The target was a DUF1870 family protein from Alphaproteobacteria: MTPAEFRVLREGLGLAERDVSMLTLATETQIKMWERGSEPVPEREGGLVADLDREVERRLAEALVRAVSREEITLKLFKNAMDFKKAGPDMSPIPPMLAYRCHCALVGRLARALRRDGKTVDIVYS

The starting design was a 77-residue minibinder: MSFEEVFDKYRDYVHGSKDPKLKERLYEILRSGAIWDLAFKSETGTDEEFAEAIKEAAKKYPELKEFFKQYLPEFVK

Here is the predicted structure of the unmutated complex.
């Protein structure tokens, strides 16, 4: 995994360097060095972020299948992490501390994909 | 205590472990959100509330007892 690929994965999940630090137990300084290309991205830590992206993509594919026959879709976005923890969907196996960020990324990806397919999509707060 | 201090101490404990089975278990506990909840309590609660949260976490995850004893002794009786 290249430094640029690692950064694209992190940002595409809506994760700050701190979130990746919690996932990997690497320091924020180490993550900055990986993304700058000052050090190579370790296989394990890169793999953890890639696994997270893969799970979000799996959920995206499922949601697209469920929406295939619908022309108008309303997507619900939780306003904050506390509301999501309280009433949000189960995001297992995504770690709970990253679940809200991944929920937001999923909603964004889903809206873009559905709109690309010509569907009418609104995002509203839950 | 700050959110960052709890998390940094846990990182040091996990990285200092020489027992691969314990290390893997400590990563599982991290991914469960338990350490995040403790760090949040350390930031938002009183010292007494944090000490109670530590006691509760040690009951649920006995593997954390040594971490608390070594890195957060002021909150352990």
């Amino acid at each position: 995994m290249t430094p640029a690929e690692f950064r694209v994965l992190r940002e595409g999940l809506g994760l700050a360097e701190r979130d990746v630090s919690m996932l990997t137990l690497a320091t924020e300084t180490q993550i900055k060095m990986w993304e700058r290309g000052s050090e190579p991205v370790p296989e394990r830590e890169g793999g953890l972020v890639a696994d997270l992206d893969r799970e979000v993509e799996r959920r995206l594919a499922e949601a697209l299948v469920r929406a295939v026959s619908r022309e108008e879709i309303t997507l619900k976005l939780f306003k904050n992490a506390m509301d999501f923890k309280k009433a949000g969907p189960d995001m297992s196996p995504i770690p709970p501390m990253l679940a809200y960020r991944c929920h937001c990324a999923l909603v964004g990806r889903l809206a873009r994909a559905l709109r690309r397919d010509g569907k009418t999509v609104d995002i509203v707060y839950s | 205590m700050s959110f960052e201090e709890v998390f940094d101490k846990y990182r040091d404990y996990v990285h200092g472990s020489k027992d691969p089975k314990l290390k893997e278990r400590l990563y599982e506990i991290l991914r469960s959100g338990a350490i995040w909840d403790l760090a949040f309590k350390s930031e938002t609660g009183t010292d007494e509330e944090f000490a109670e949260a530590i006691k509760e976490a040690a009951k649920k995850y006995p593997e954390l007892k040594e971490f608390f004893k070594q890195y957060l002794p002021e909150f352990v009786k």

The site on the target combined a helical stretch from R18 to T24, the following loop at L25 to T27, and a second loop at P95 to M97. The helical residues R44, L48, M82 and K85 completed a surface of nonpolar side chains and positive charges. Both the structures and the outcomes described here were computed from models of the complex, not measured.

At the start, binder helix 1 lay against target R18, S21, M22 and L25. Helix 2 met target L25, R44, P95 and M97, and helix 3 reached target K85 and M97. Each variant was made from, and compared with, the best design so far, called the template.

## Variant 1: F7S

F7S ranked far worse than the starting design, which remained the template. In binder helix 1, F7 had rested against target M22 and L25. With serine, the binder could not be placed reliably, probably because a small polar side chain could not cover these nonpolar residues.

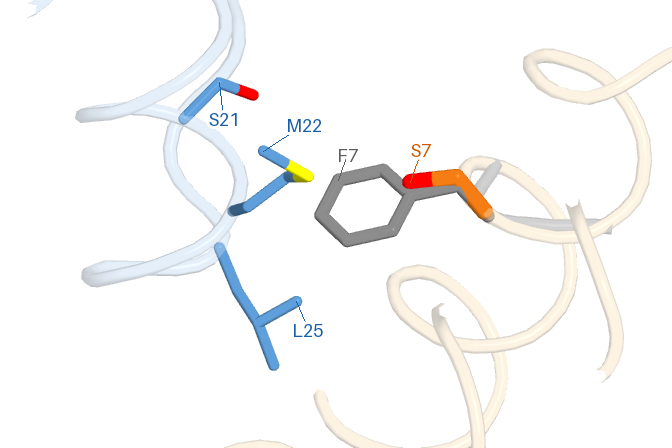
F7S laid onto the earlier pose, with the old side chain gray, the new one orange, and target S21, M22 and L25 blue. These views use one predicted model apiece and draw its polar contacts as dashes; a bond that most other predictions lack is treated as absent in the text.

## Variant 2: R11H

R11H left predicted binding essentially unchanged and was not kept. Binder R11, in helix 1, had touched target L25 and hydrogen-bonded to its backbone and to target S21. Histidine kept the S21 bond and leaned on target R18 and M22 in a shifted pose. Several contacts with target L25 disappeared, but new ones, including binder F3 with target M82 and binder F7 with target M97, may have compensated.

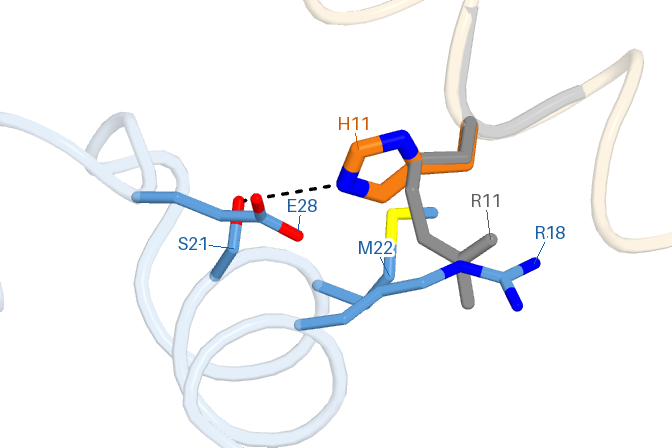
R11H with the old binder laid onto the new pose, beside target R18, S21, M22 and E28.

## Variant 3: F7Y

With F7Y, the modelled interaction got stronger, and this variant became the template. Tyrosine covered target M22 and L25 as phenylalanine had, while binder H15 lost its hydrogen bond to the target L25 backbone. An aromatic ring seemed to suit this patch, but the contacts did not explain the gain.

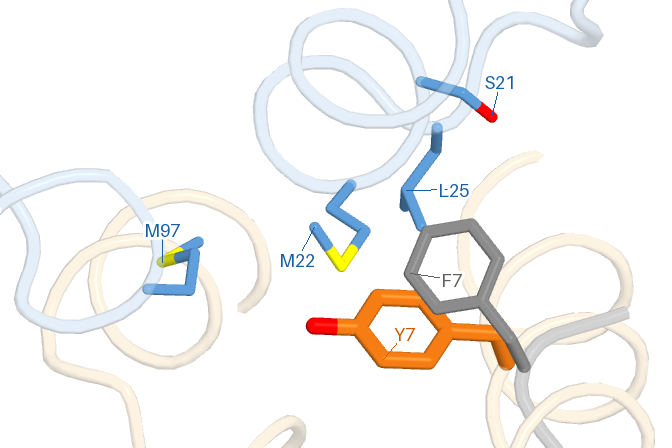
F7Y with target S21, M22, L25 and M97.

## Variant 4: F3L/E4D/Y27N

F3L/E4D/Y27N was predicted to be very harmful and was dropped. In the template, binder F3 touched target M22, binder E4 formed a salt bridge with target R18, and binder Y27, in helix 2, lay against target L25 and R44. The variant gave no trustworthy pose. Losing two aromatic rings was a plausible cause, although no single change could be blamed.

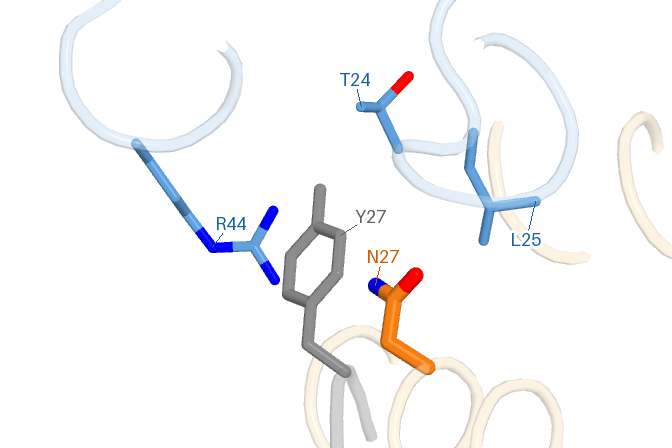
Y27N with target T24, L25 and R44.

## Variant 5: L30N

L30N improved predicted binding and was carried forward. Leucine in binder helix 2 had simply touched target L25. Asparagine kept that contact and added hydrogen bonds to the backbone of target M22 and L23, suggesting that its amide satisfied polar groups that leucine could not. Elsewhere, binder H15 traded its packing against target L25 for a backbone hydrogen bond, and binder D37 gained a salt bridge with target K85.

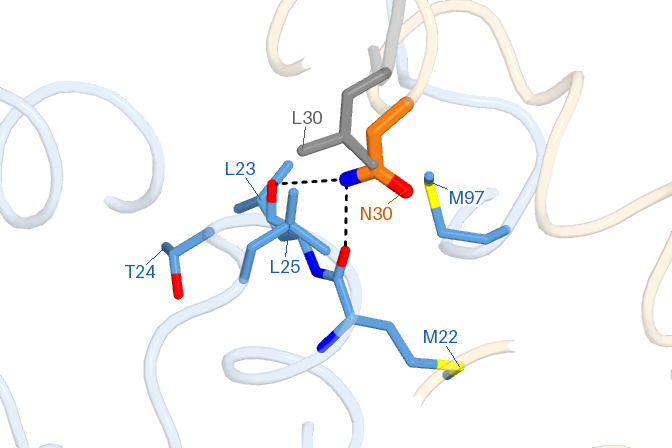
L30N with target M22, L23, T24, L25 and M97.

## Variant 6: E4K

E4K was predicted to be harmless, though no better, so the template stood. The glutamate in binder helix 1 had paired with target R18, whereas lysine found no lasting partner. That salt bridge apparently contributed little, as is common for ion pairs exposed to water.

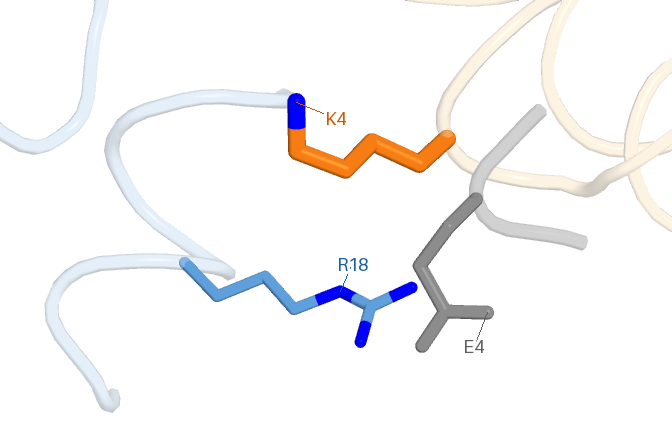
E4K with target R18.

## Variant 7: R31L

R31L ranked better and gave the new template. Arginine in binder helix 2 had held a positive charge close to target R44. Leucine instead settled against target L48. Relief of charge repulsion, the new nonpolar contact, or both could have produced the gain.

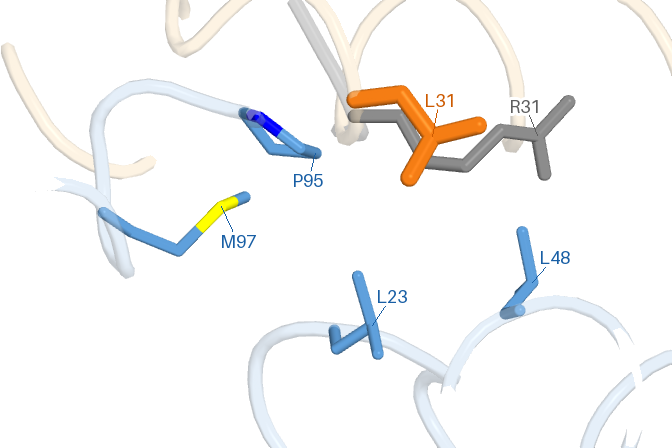
R31L with target L23, L48, P95 and M97.

## Variant 8: E4D/S42A/K77S

E4D/S42A/K77S was predicted to be helpful, and all three changes entered the template. Binder D4 preserved the salt bridge with target R18. Binder positions 42, in helix 3, and 77, at the chain's end, had no persistent contact with the target before or after. The contacts therefore offered no explanation, and the credit belonged to the set.

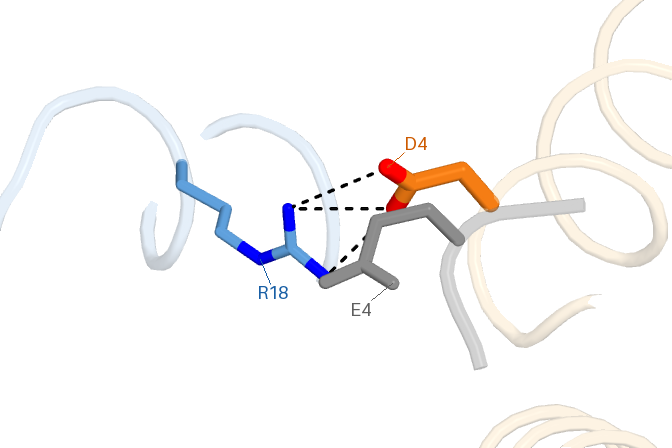
E4D with target R18.

## Variant 9: R11N

R11N sharply reduced predicted binding and was discarded. Binder R11 had hydrogen-bonded to target S21 and the L25 backbone while lying along target L25 and T27. Asparagine only grazed L25. Although polar, it was probably too short to reach the same partners.

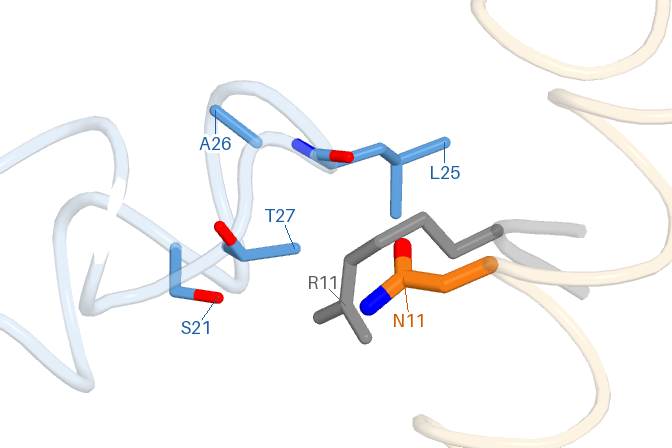
R11N with target S21, L25, A26 and T27.

## Variant 10: R11L

With R11L, the modelled interaction got weaker, so arginine stayed. Leucine retained contact with target L25, but its side chain could not form hydrogen bonds, a likely reason for the decline. Binder Y7 also lost contact with target L25, and binder N30 lost its bond to target L23. New contacts of binder D8 with target R18 and binder F40 with target K85 did not make up the difference.

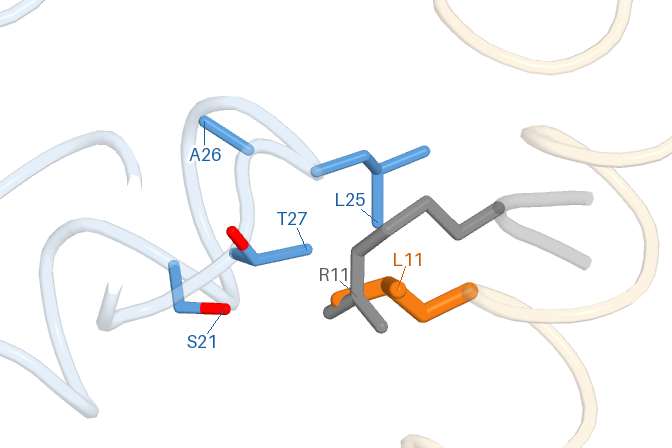
R11L with target S21, L25, A26 and T27.

## Variant 11: Y27D

Y27D ranked worse and was set aside. Tyrosine in binder helix 2 had spanned target L25 and R44. Aspartate stayed against R44 and formed a salt bridge with it, but gave up L25. The ring's broad contact appeared to be worth more than the added charge pair.

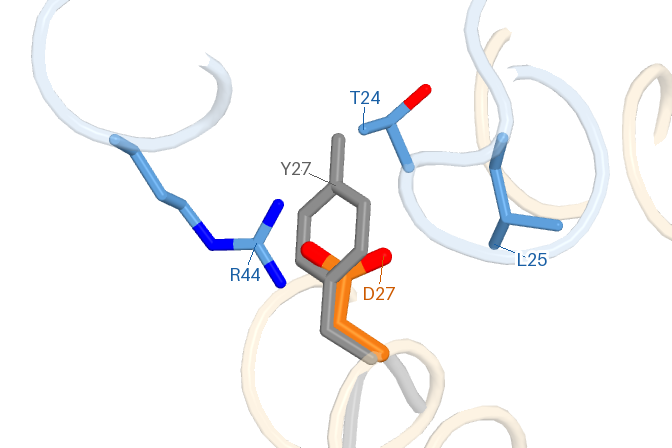
Y27D with target T24, L25 and R44.

## Variant 12: G33F

G33F was predicted to be severely harmful, and the template kept its glycine. G33, in the loop between binder helices 2 and 3, had only brushed target P96 and M97. With phenylalanine, no dependable arrangement of the complex emerged. The ring may have lacked room, or the loop may have needed backbone angles that favor glycine.

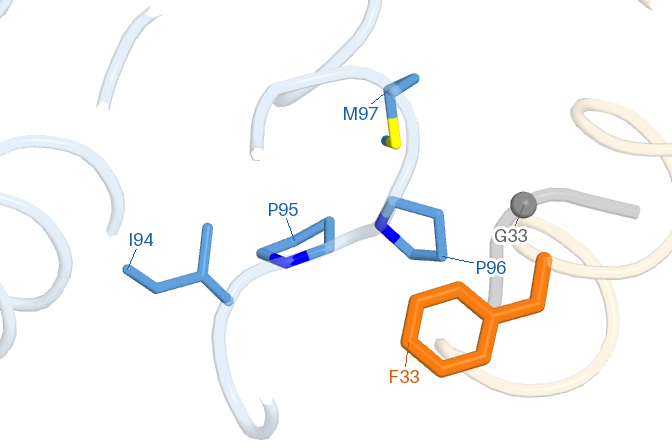
G33F with target I94, P95, P96 and M97.

## Variant 13: D4E/L31R/W36Y

D4E/L31R/W36Y ranked about level with the template and was not adopted. Binder position 4 still paired with target R18. Binder L31 had only light contacts in this template, and the restored arginine lay against target L48 and P95. In binder helix 3, W36 had covered target P96 and M97, whereas tyrosine met target M22 and M97. Binder Y27 also reached target L48. The changes might each have been neutral here, or their effects might have cancelled.

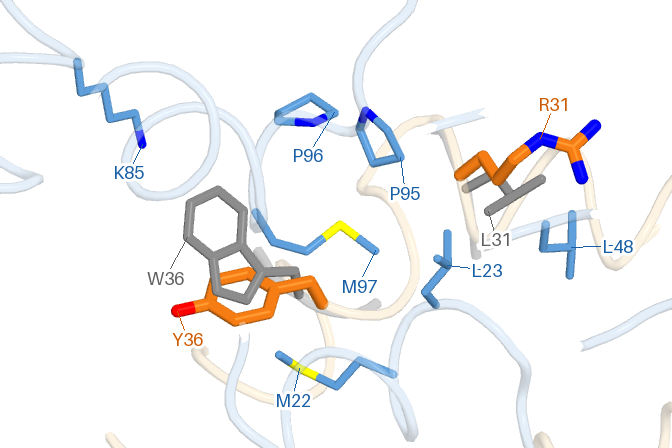
L31R and W36Y with target M22, L23, L48, K85, P95, P96 and M97.

## Variant 14: N30Q

After N30Q, predicted binding was greatly reduced, and asparagine was retained. Glutamine still touched target L25 and bonded to the target M22 backbone, but lost the bond to target L23. Its extra methylene probably put the amide out of position, though that lost bond alone may not explain so large a drop.

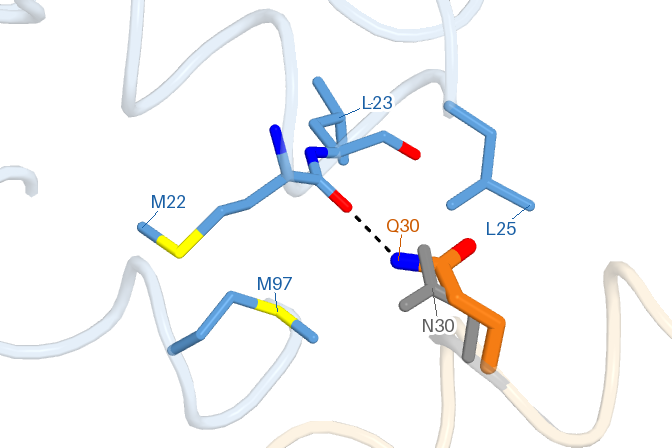
N30Q with target M22, L23, L25 and M97.

## Variant 15: G33Y

G33Y made the modelled interaction much weaker and was rejected. Tyrosine pressed against target K85, P96 and M97, where glycine had hardly made contact. More contact thus did not mean a better design. As with phenylalanine, crowding or strain in the binder loop was a possible cause.

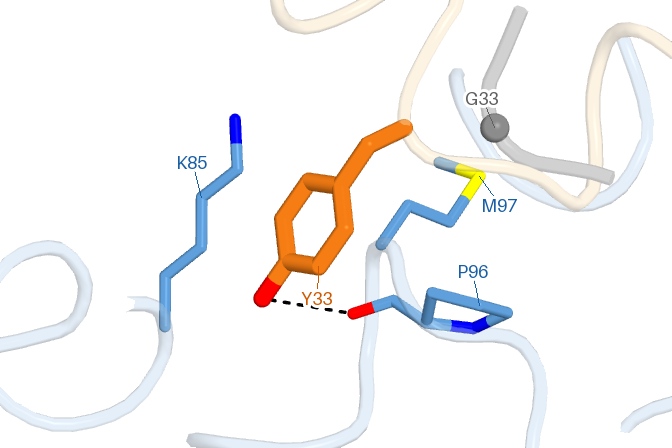
G33Y with target K85, P96 and M97.

## Variant 16: W36I

W36I ranked far worse, leaving the template in place. Tryptophan in binder helix 3 had rested on target P96 and M97, and with isoleucine the binder's placement became uncertain. A smaller, branched side chain presumably could not replace a flat ring against proline and methionine, consistent with the tolerance of tyrosine in variant 13.

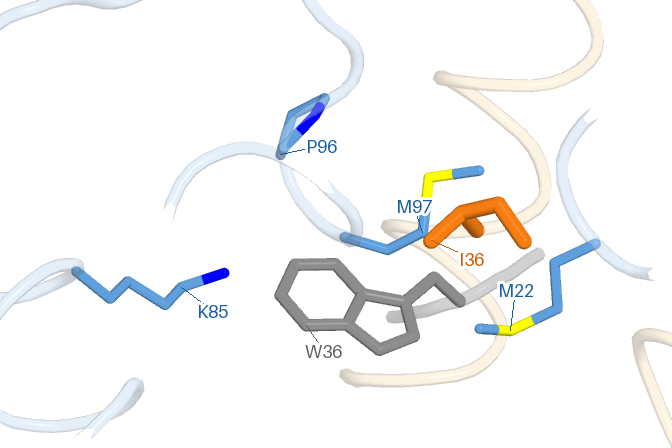
W36I with target M22, K85, P96 and M97.

## The resulting design

The best design was variant 8, which carried E4D/F7Y/L30N/R31L/S42A/K77S. It ranked far better than the start, and its interface was predicted with confidence.

Its sequence was: MSFDEVYDKYRDYVHGSKDPKLKERLYEINLSGAIWDLAFKAETGTDEEFAEAIKEAAKKYPELKEFFKQYLPEFVS

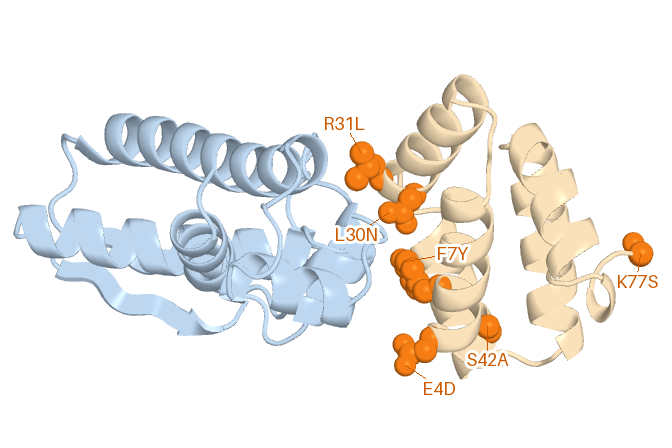
The whole final complex, with the target pale blue, the binder pale orange, and side chains that differ from the start as orange spheres.

## What this target wants

The predictions favored a binder that surrounded target L25 and hydrogen-bonded to the nearby backbone. Binder Y7, Y10, R11, V14, Y27 and N30 all lay against that leucine, and binder H15 bonded to its backbone. Binder position 7 did best with tyrosine, and position 27 preferred tyrosine to aspartate. Position 30 favored asparagine, whose amide reached the backbone of both target M22 and L23. Position 11 favored a side chain able to bond to target S21: arginine, or histidine in a shifted pose.

Near the target's P95 to M97 loop, the models favored glycine at binder position 33 and an aromatic ring at 36. Leucine outranked arginine at 31 when changed alone, while charge at position 4 mattered little. The changes to avoid, by these predictions, were serine at binder position 7, asparagine or leucine at 11, aspartate at 27, a longer amide at 30, bulky rings at 33 and isoleucine at 36.